The starting design is a 76-residue minibinder that lays its second and third helices against the ribosomal silencing factor RsfS from Synergistales. Every structure and binding outcome here is computed, not measured.

Target: MRTSKSADFSKIVDILSDRHGGKIAVISLAGQSTIADHFVLVTAKSDIHMRTLKDYVTDYLEEQEISYSVEGENSRLWILIDAKDVVVNIFSRKGREFYRLESIWADAPIEYFGGEESEEGADI

Starting binder: MSEKEREFERLYKEARELYERYKDEVEEEDANISLAAIDIVYNFVMSADEERLEKKATFAILILRFVIQFFKDFAQ

Folding the sequences together gives this model.
């Protein structure tokens, strides 16, 4: 099997949401001459939760035979999963607030999934 | 070597120097977060194939500038 398959960021968002990842955001970078089409951001509640989120994402990538690499696994503050078309960034609360990756790409469209972007309790 | 690669190398060296200088003076968690970012983007760039290298370097530059600014603001 060739390993040229592309990760589906919507599936990754679903996985992170199902596992209670916080403040899920997708930065759309296509057409900005960047490394990936989408940067997915998520905040973990604890070291264990961060590892759980990472494992579920990498399990999905392996199941789909998508090539990836992982950086920062031992930091417990930021784990970067490079799946080429999609880069997934799993942060501790402190890491998410410290770097605020959303702010680095001020001109890129950002979509939020769950958390503060999702106004649960609103009728619509 | 591209302009982005040259800038990445320069910023990486600067970020490492600032980290080593101030790591024992800033809050421990801030030092840890800064080092993690420096190491992550370094490895991210060094793992790049030729086609992705400039784009990975561009991302790394953004992160490194943020780390550098953090330490410069601390030092003032």
């Amino acid at each position: 099997m060739r390993t040229s398959k592309s990760a589906d960021f919507s599936k990754i968002v679903d996985i992170l949401s199902d596992r209670h990842g916080g403040k899920i955001a997708v930065i759309s970078l296509a057409g900005q001459s960047t490394i990936a089409d989408h940067f997915v951001l998520v905040t973990a509640k604890s070291d264990i939760h961060m590892r759980t989120l990472k494992d579920y994402v990498t399990d999905y990538l392996e199941e789909q035979e998508i090539s990836y690499s992982v950086e920062g696994e031992n930091s417990r503050l930021w784990i970067l999963i490079d799946a080429k078309d999609v880069v997934v960034n799993i942060f501790s609360r402190k890491g998410r607030e410290f770097y605020r990756l959303e702010s680095i790409w001020a001109d890129a469209p950002i979509e939020y999934f769950g958390g503060e972007e999702s106004e649960e309790g609103a009728d619509i | 070597m591209s302009e982005k690669e040259r800038e990445f190398e320069r910023l990486y060296k600067e970020a490492r120097e600032l980290y080593e200088r101030y790591k024992d003076e800033v809050e421990e968690e801030d030092a840890n977060i800064s080092l993690a970012a420096i190491d992550i983007v370094y490895n991210f760039v060094m793992s790049a194939d030729e086609e992705r290298l400039e784009k990975k370097a561009t991302f790394a530059i953004l992160i490194l500038r943020f780390v550098i600014q953090f330490f410069k603001d601390f030092a003032q």

Binder I33, A37, I40, F59, I63 and F66 cover a largely aromatic target surface around W78, F98 and Y99. At one edge, binder R52 and K56 form salt bridges with target D82. Each mutant is made from, and compared with, the best design so far.

Q: Do S47->R and F66->L make the binder–target association less stable?

A: No, predicted association becomes more stable, and both mutations are kept. In helix 2, serine only grazes target E71, whereas arginine forms a salt bridge with it and reaches S69. In helix 3, leucine retains phenylalanine's contact with target Y99. The new charge pair plausibly helps, but neither mutation is tested alone.

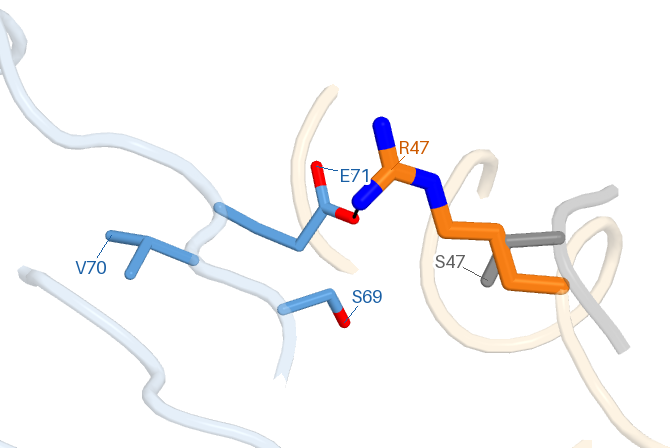
S47->R near target S69, V70 and E71, with the old side chain gray, the new one orange and target residues blue. Dashes in these pictures mark polar contacts in a single prediction; the text counts only contacts that most of the models share.

Q: Should I expect A37->H with L66->F to leave binding intact, or change it?

A: Change it, for the worse, by prediction. Histidine in helix 2 hydrogen-bonds to target Y99 and adds W78, G95 and F98, while phenylalanine adds R100 and I104. But the binder shifts, and its I33 loses a backbone hydrogen bond to Y99. The added bulk may disturb the fit.

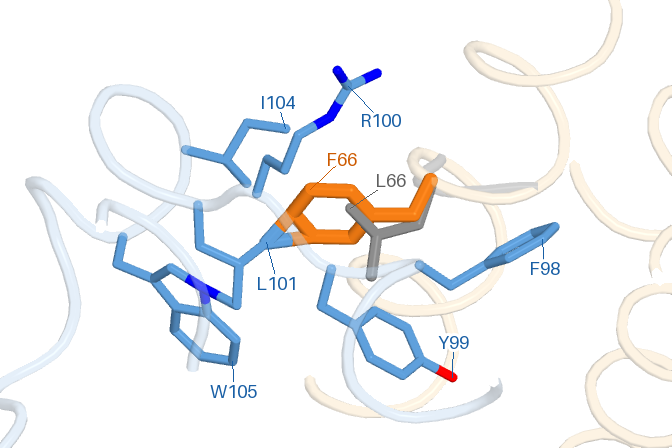
L66->F near target Y99, R100 and I104, with the old binder laid onto the new pose.

Q: Would you expect E29->R and A37->W to destabilise the complex?

A: Yes, it is likely destabilised, and severely. Arginine in helix 2 puts a positive charge beside target K94. Tryptophan extends beyond alanine's Y99 contact to target L77, W78, F91 and G95, and binder I33 again loses its hydrogen bond. Repulsion, crowding or both could be responsible.

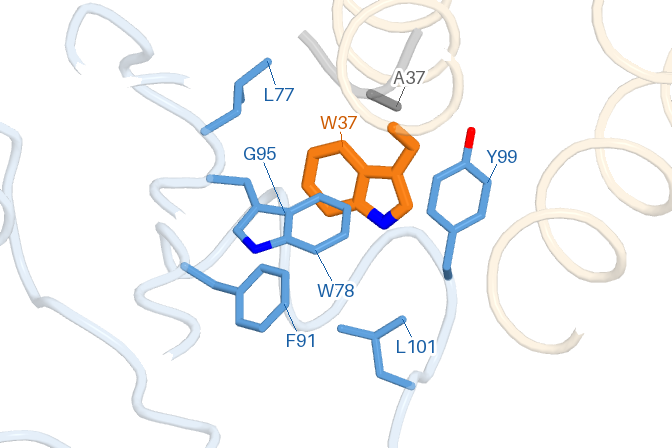
A37->W among target L77, W78, F91, G95 and Y99.

Q: Do V41->F and I63->Y make association less stable?

A: Yes, modelled stability falls. Both rings keep contact with target W78, phenylalanine adding L80 from helix 2 and tyrosine adding L101 from helix 3. Yet binder E51 and R52 lose hydrogen bonds to target T34, suggesting that extra bulk here unsettles the edge.

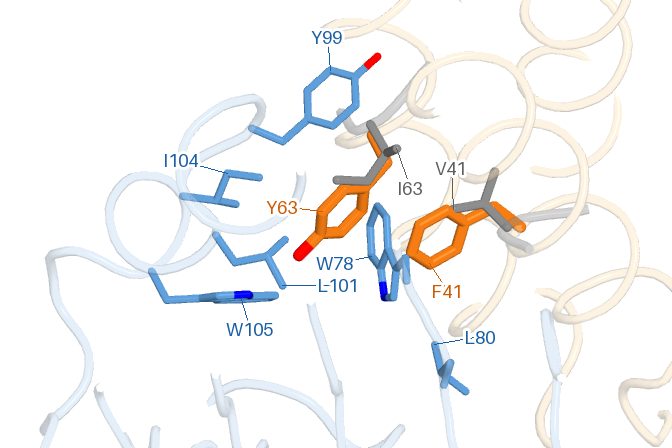
V41->F and I63->Y around target W78, L80, L101 and I104.

Q: Should I expect R52->S to preserve binding, or change it?

A: Change it, with weaker binding predicted. In the best design so far, this loop arginine hydrogen-bonds to the backbone of target T34, lies against K84 and pairs with D85. Serine merely brushes I35, apparently lacking the necessary reach and charge.

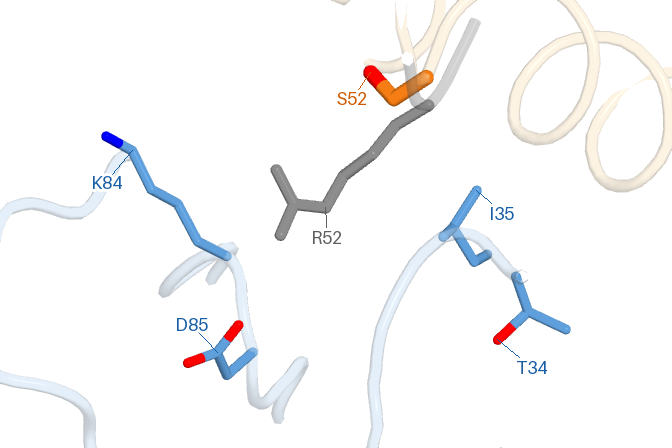
R52->S near target T34, I35, K84 and D85.

Q: Would you expect R52->E to destabilise the complex?

A: Yes, it is likely destabilised. Glutamate gives up the same interactions and only skims target K84. Binder D49 gains a salt bridge with K84, but that seems insufficient to replace the arginine.

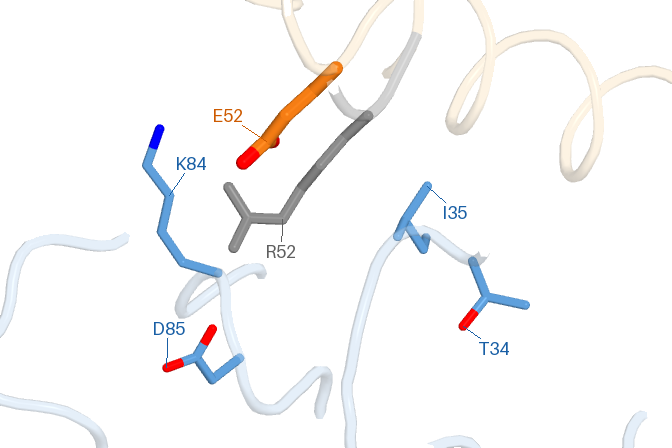
R52->E near target T34, K84 and D85.

Q: Do I33->S and I40->R make association less stable?

A: Yes, it is computed to be less stable. Serine keeps the backbone hydrogen bond but, of isoleucine's side-chain partners, retains only target F98. Arginine hydrogen-bonds to target S75 and the W78 backbone while losing L80. Both helix 2 sites trade away nonpolar contact, a probable cost.

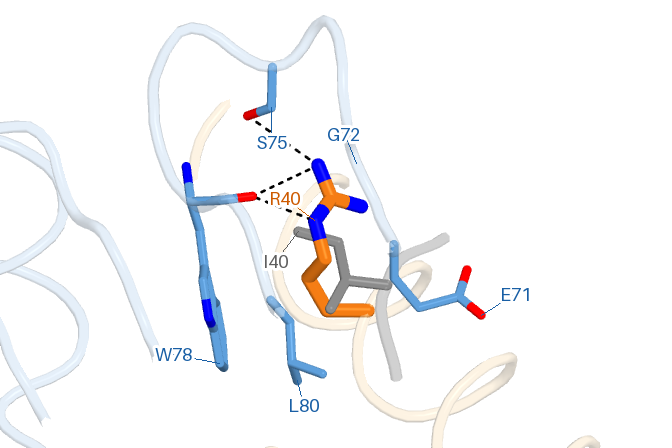
I40->R among target E71, G72, S75, W78 and L80.

Q: Should I expect I63->F to leave binding intact, or change it?

A: Change it, for the worse in the model. Phenylalanine keeps target W78 and exchanges I104 for F91, Y99 and L101, while binder I40 and N43 lose target E71. A ring here seems to gain local contact at the expense of fit elsewhere.

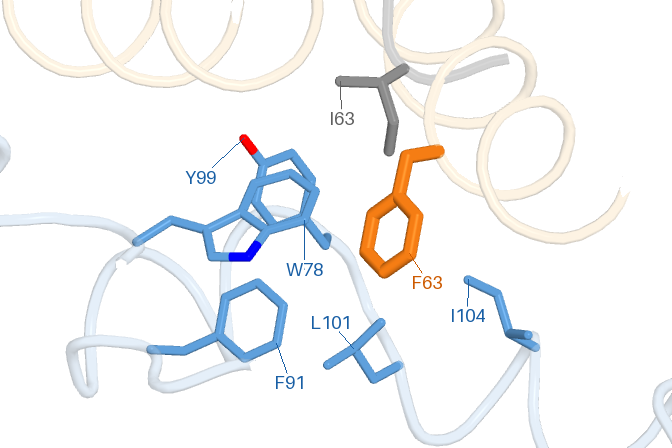
I63->F among target W78, F91, Y99, L101 and I104.

Q: Would you expect I33->Y and V67->M to destabilise the complex?

A: Yes, it is likely destabilised. Tyrosine keeps most of isoleucine's partners but no longer rests against target Y99. Methionine in helix 3 reaches target F98, where valine has no steady contact. These modest differences do not clearly explain the result.

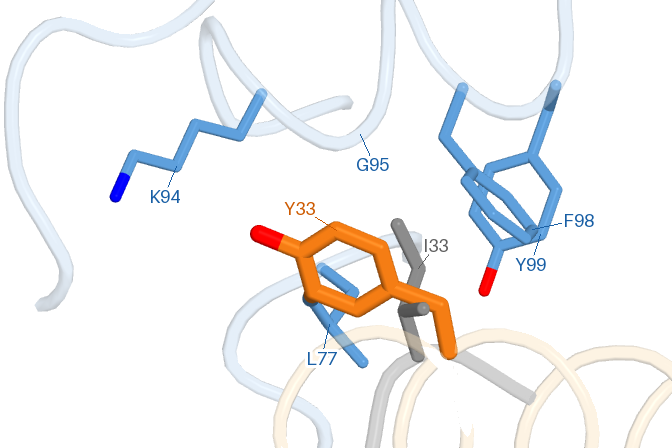
I33->Y near target L77, K94, F98 and Y99.

Q: Do A36->L and I63->Y make association less stable?

A: Yes, much less stable by prediction. Leucine in helix 2 presses against target S75 and L77, where alanine makes only glancing contacts. Tyrosine trades target I104 for F91, Y99 and L101, and binder F44 loses target I35. This fits a poor tolerance for rings at 63, though leucine may share the blame.

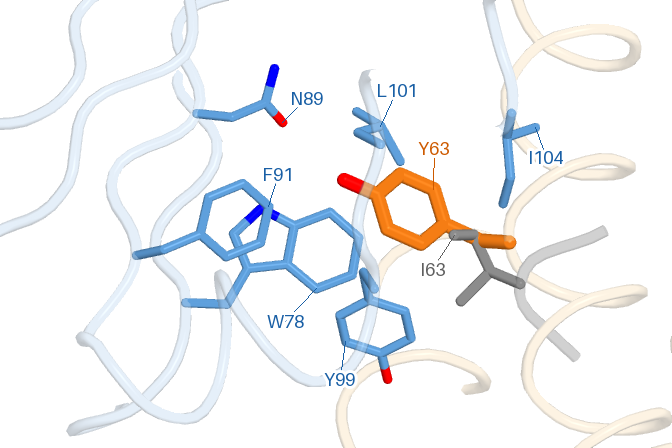
I63->Y among target W78, F91, Y99, L101 and I104.

Q: Should I expect I40->L to preserve binding, or change it?

A: Change it, for the better by prediction, so leucine is kept. It holds target E71, W78 and L80 and releases G72, while binder A36 and A37 gain target L77 and W78. Moving the side chain's branch point outward may let helix 2 seat better, although some other contacts are lost.

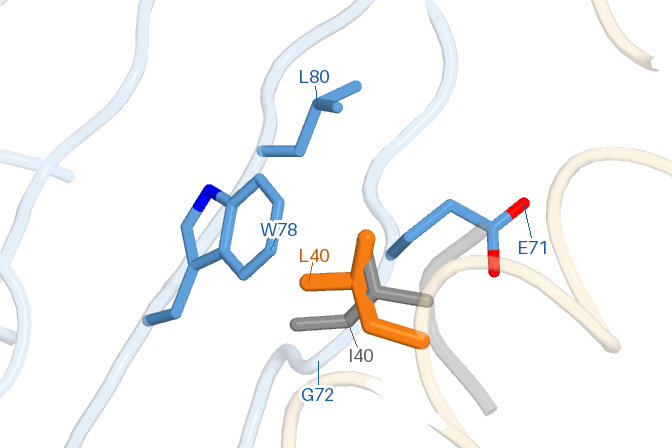
I40->L beside target E71, G72, W78 and L80.

Q: Would you expect E29->K and K55->E to destabilise the complex?

A: No, stability likely stays about the same, and neither is kept. Lysine at 29 loses most contact with target K94. Glutamate in helix 3 retains target T34 and I35 and hydrogen-bonds to S33. Both sites appear tolerant of charge reversal, unless the effects cancel.

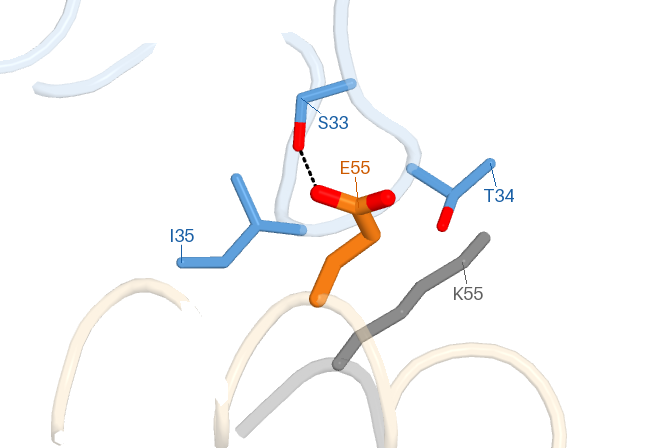
K55->E beside target S33, T34 and I35.

Q: Do I33->L and D49->E make association less stable?

A: No, modelled stability rises, and both are carried forward. Leucine keeps target L77, F98 and Y99 and the backbone hydrogen bond, exchanging G95 for K94. In the loop, glutamate just reaches target K84, where aspartate has no steady partner. Binder L66 also gains target F98. A subtly better fit is plausible, but the credit cannot be divided.

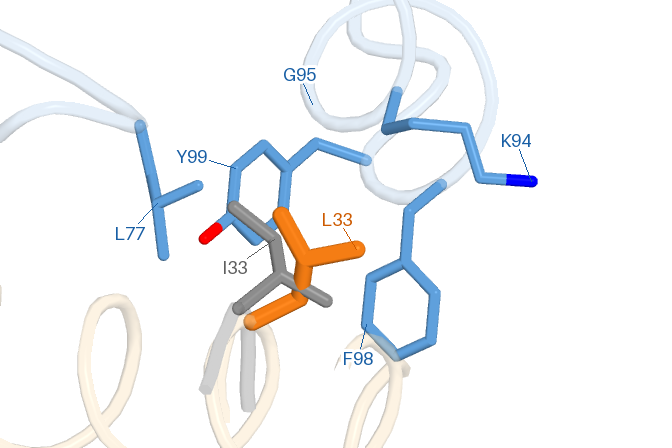
I33->L among target L77, K94, G95, F98 and Y99.

Q: Should I expect L33->F with R52->K to leave binding intact, or change it?

A: Change it, with far weaker binding predicted. Phenylalanine reaches target W78, F91 and G95 but loses K94 and the hydrogen bond to Y99. Lysine, though positive, loses arginine's salt bridge, now with target D82. Either loss could matter.

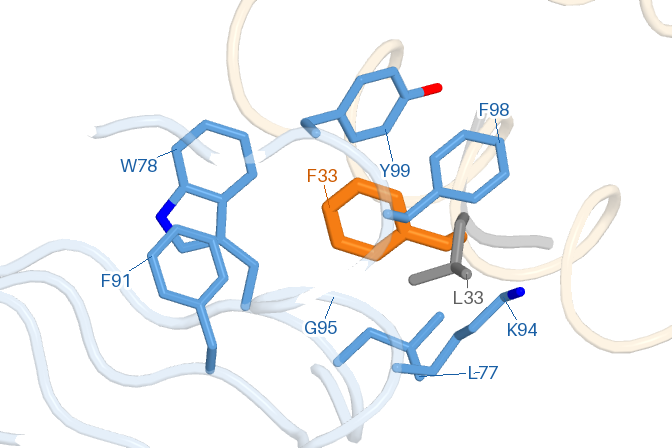
L33->F among target L77, W78, F91, F98 and Y99.

Q: Would you expect A36->N and L40->K to destabilise the complex?

A: Yes, it is likely destabilised. Asparagine keeps target L77 and adds hydrogen bonds to S75 and Y99. Lysine hydrogen-bonds to the backbone of target E71 and W78 but loses L80, as arginine does. These bonds may not repay the cost of removing polar groups from water.

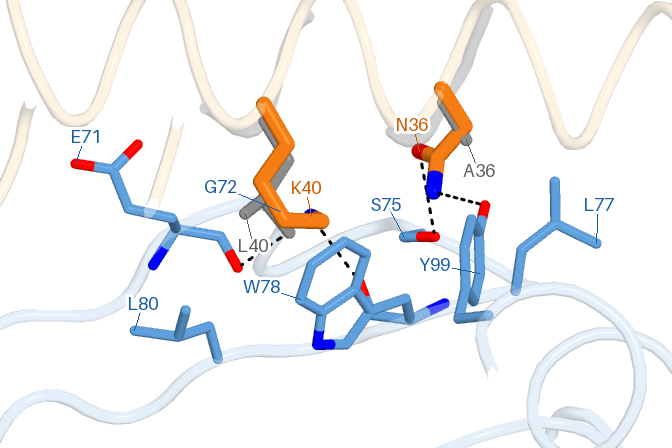
L40->K and A36->N near target E71, S75, L77, W78 and Y99.

Q: Do K55->Y and F59->Q make association less stable?

A: Yes, predicted stability drops sharply. Tyrosine keeps target I35 and swaps T34 for A36. In the same helix, glutamine hydrogen-bonds to target W105 but abandons phenylalanine's contacts with F39 and W78. Breaking up that aromatic cluster is the likelier cause, though it is not tested separately.

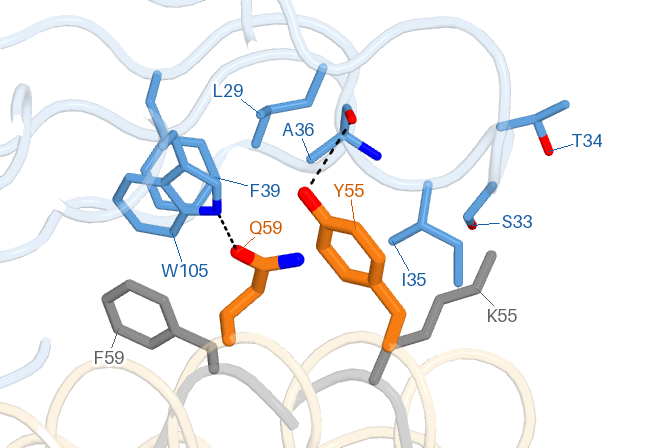
F59->Q and K55->Y near target I35, A36, F39 and W105.

Q: Should I expect N43->Y and K55->S to preserve binding, or change it?

A: Preserve it, according to the model, and neither is kept. Tyrosine in helix 2 only skims target E71, as asparagine does. Serine stays against target I35 and hydrogen-bonds to its backbone and to T34, again suggesting that position 55 is permissive.

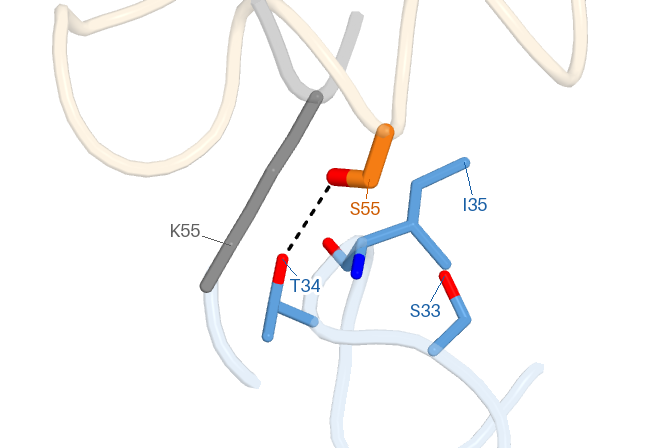
K55->S beside target S33, T34 and I35.

The best design overall carries I33->L, I40->L, S47->R, D49->E and F66->L. It is predicted to bind far better than the start, with a confidently modelled interface.

Final binder: MSEKEREFERLYKEARELYERYKDEVEEEDANLSLAAIDLVYNFVMRAEEERLEKKATFAILILRLVIQFFKDFAQ

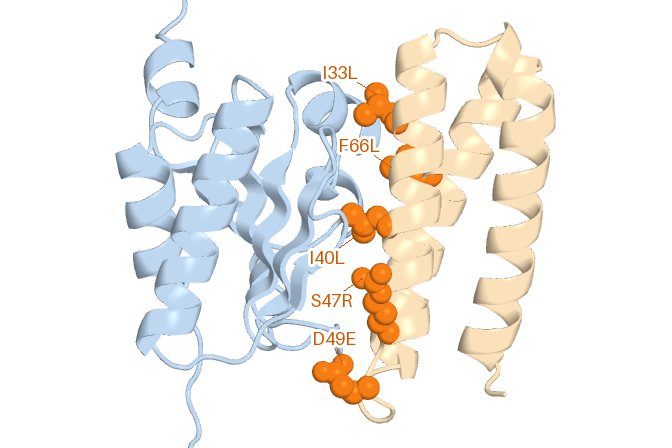
The whole final complex, with the target pale blue, the binder pale orange and side chains that differ from the start as orange spheres.

The predictions favor a nonpolar centre of moderate bulk. That means leucine at binder 33 against target L77, F98 and Y99, with its backbone hydrogen bond intact, and leucine at 40 against W78 and L80. Binder I63 covers target W78, L66 meets F98 and Y99, and alanines at 36 and 37 appear to leave room for a close approach. Binder F59 supplies a ring for target F39, W78 and W105.

At the edges, they favor arginine at binder 52 near target D82 and D85, and keep arginine at 47 beside target E71. Binder 55 seems to accept varied polar side chains.

They disfavor rings at 63 and replacing R52. Less certainly, since these changes come paired with others, they also disfavor rings at 33 and 37, positive charge at 40 and glutamine at 59. On this target, extra contacts or hydrogen bonds often accompany weaker predicted binding, so preserving the overall fit appears to matter more.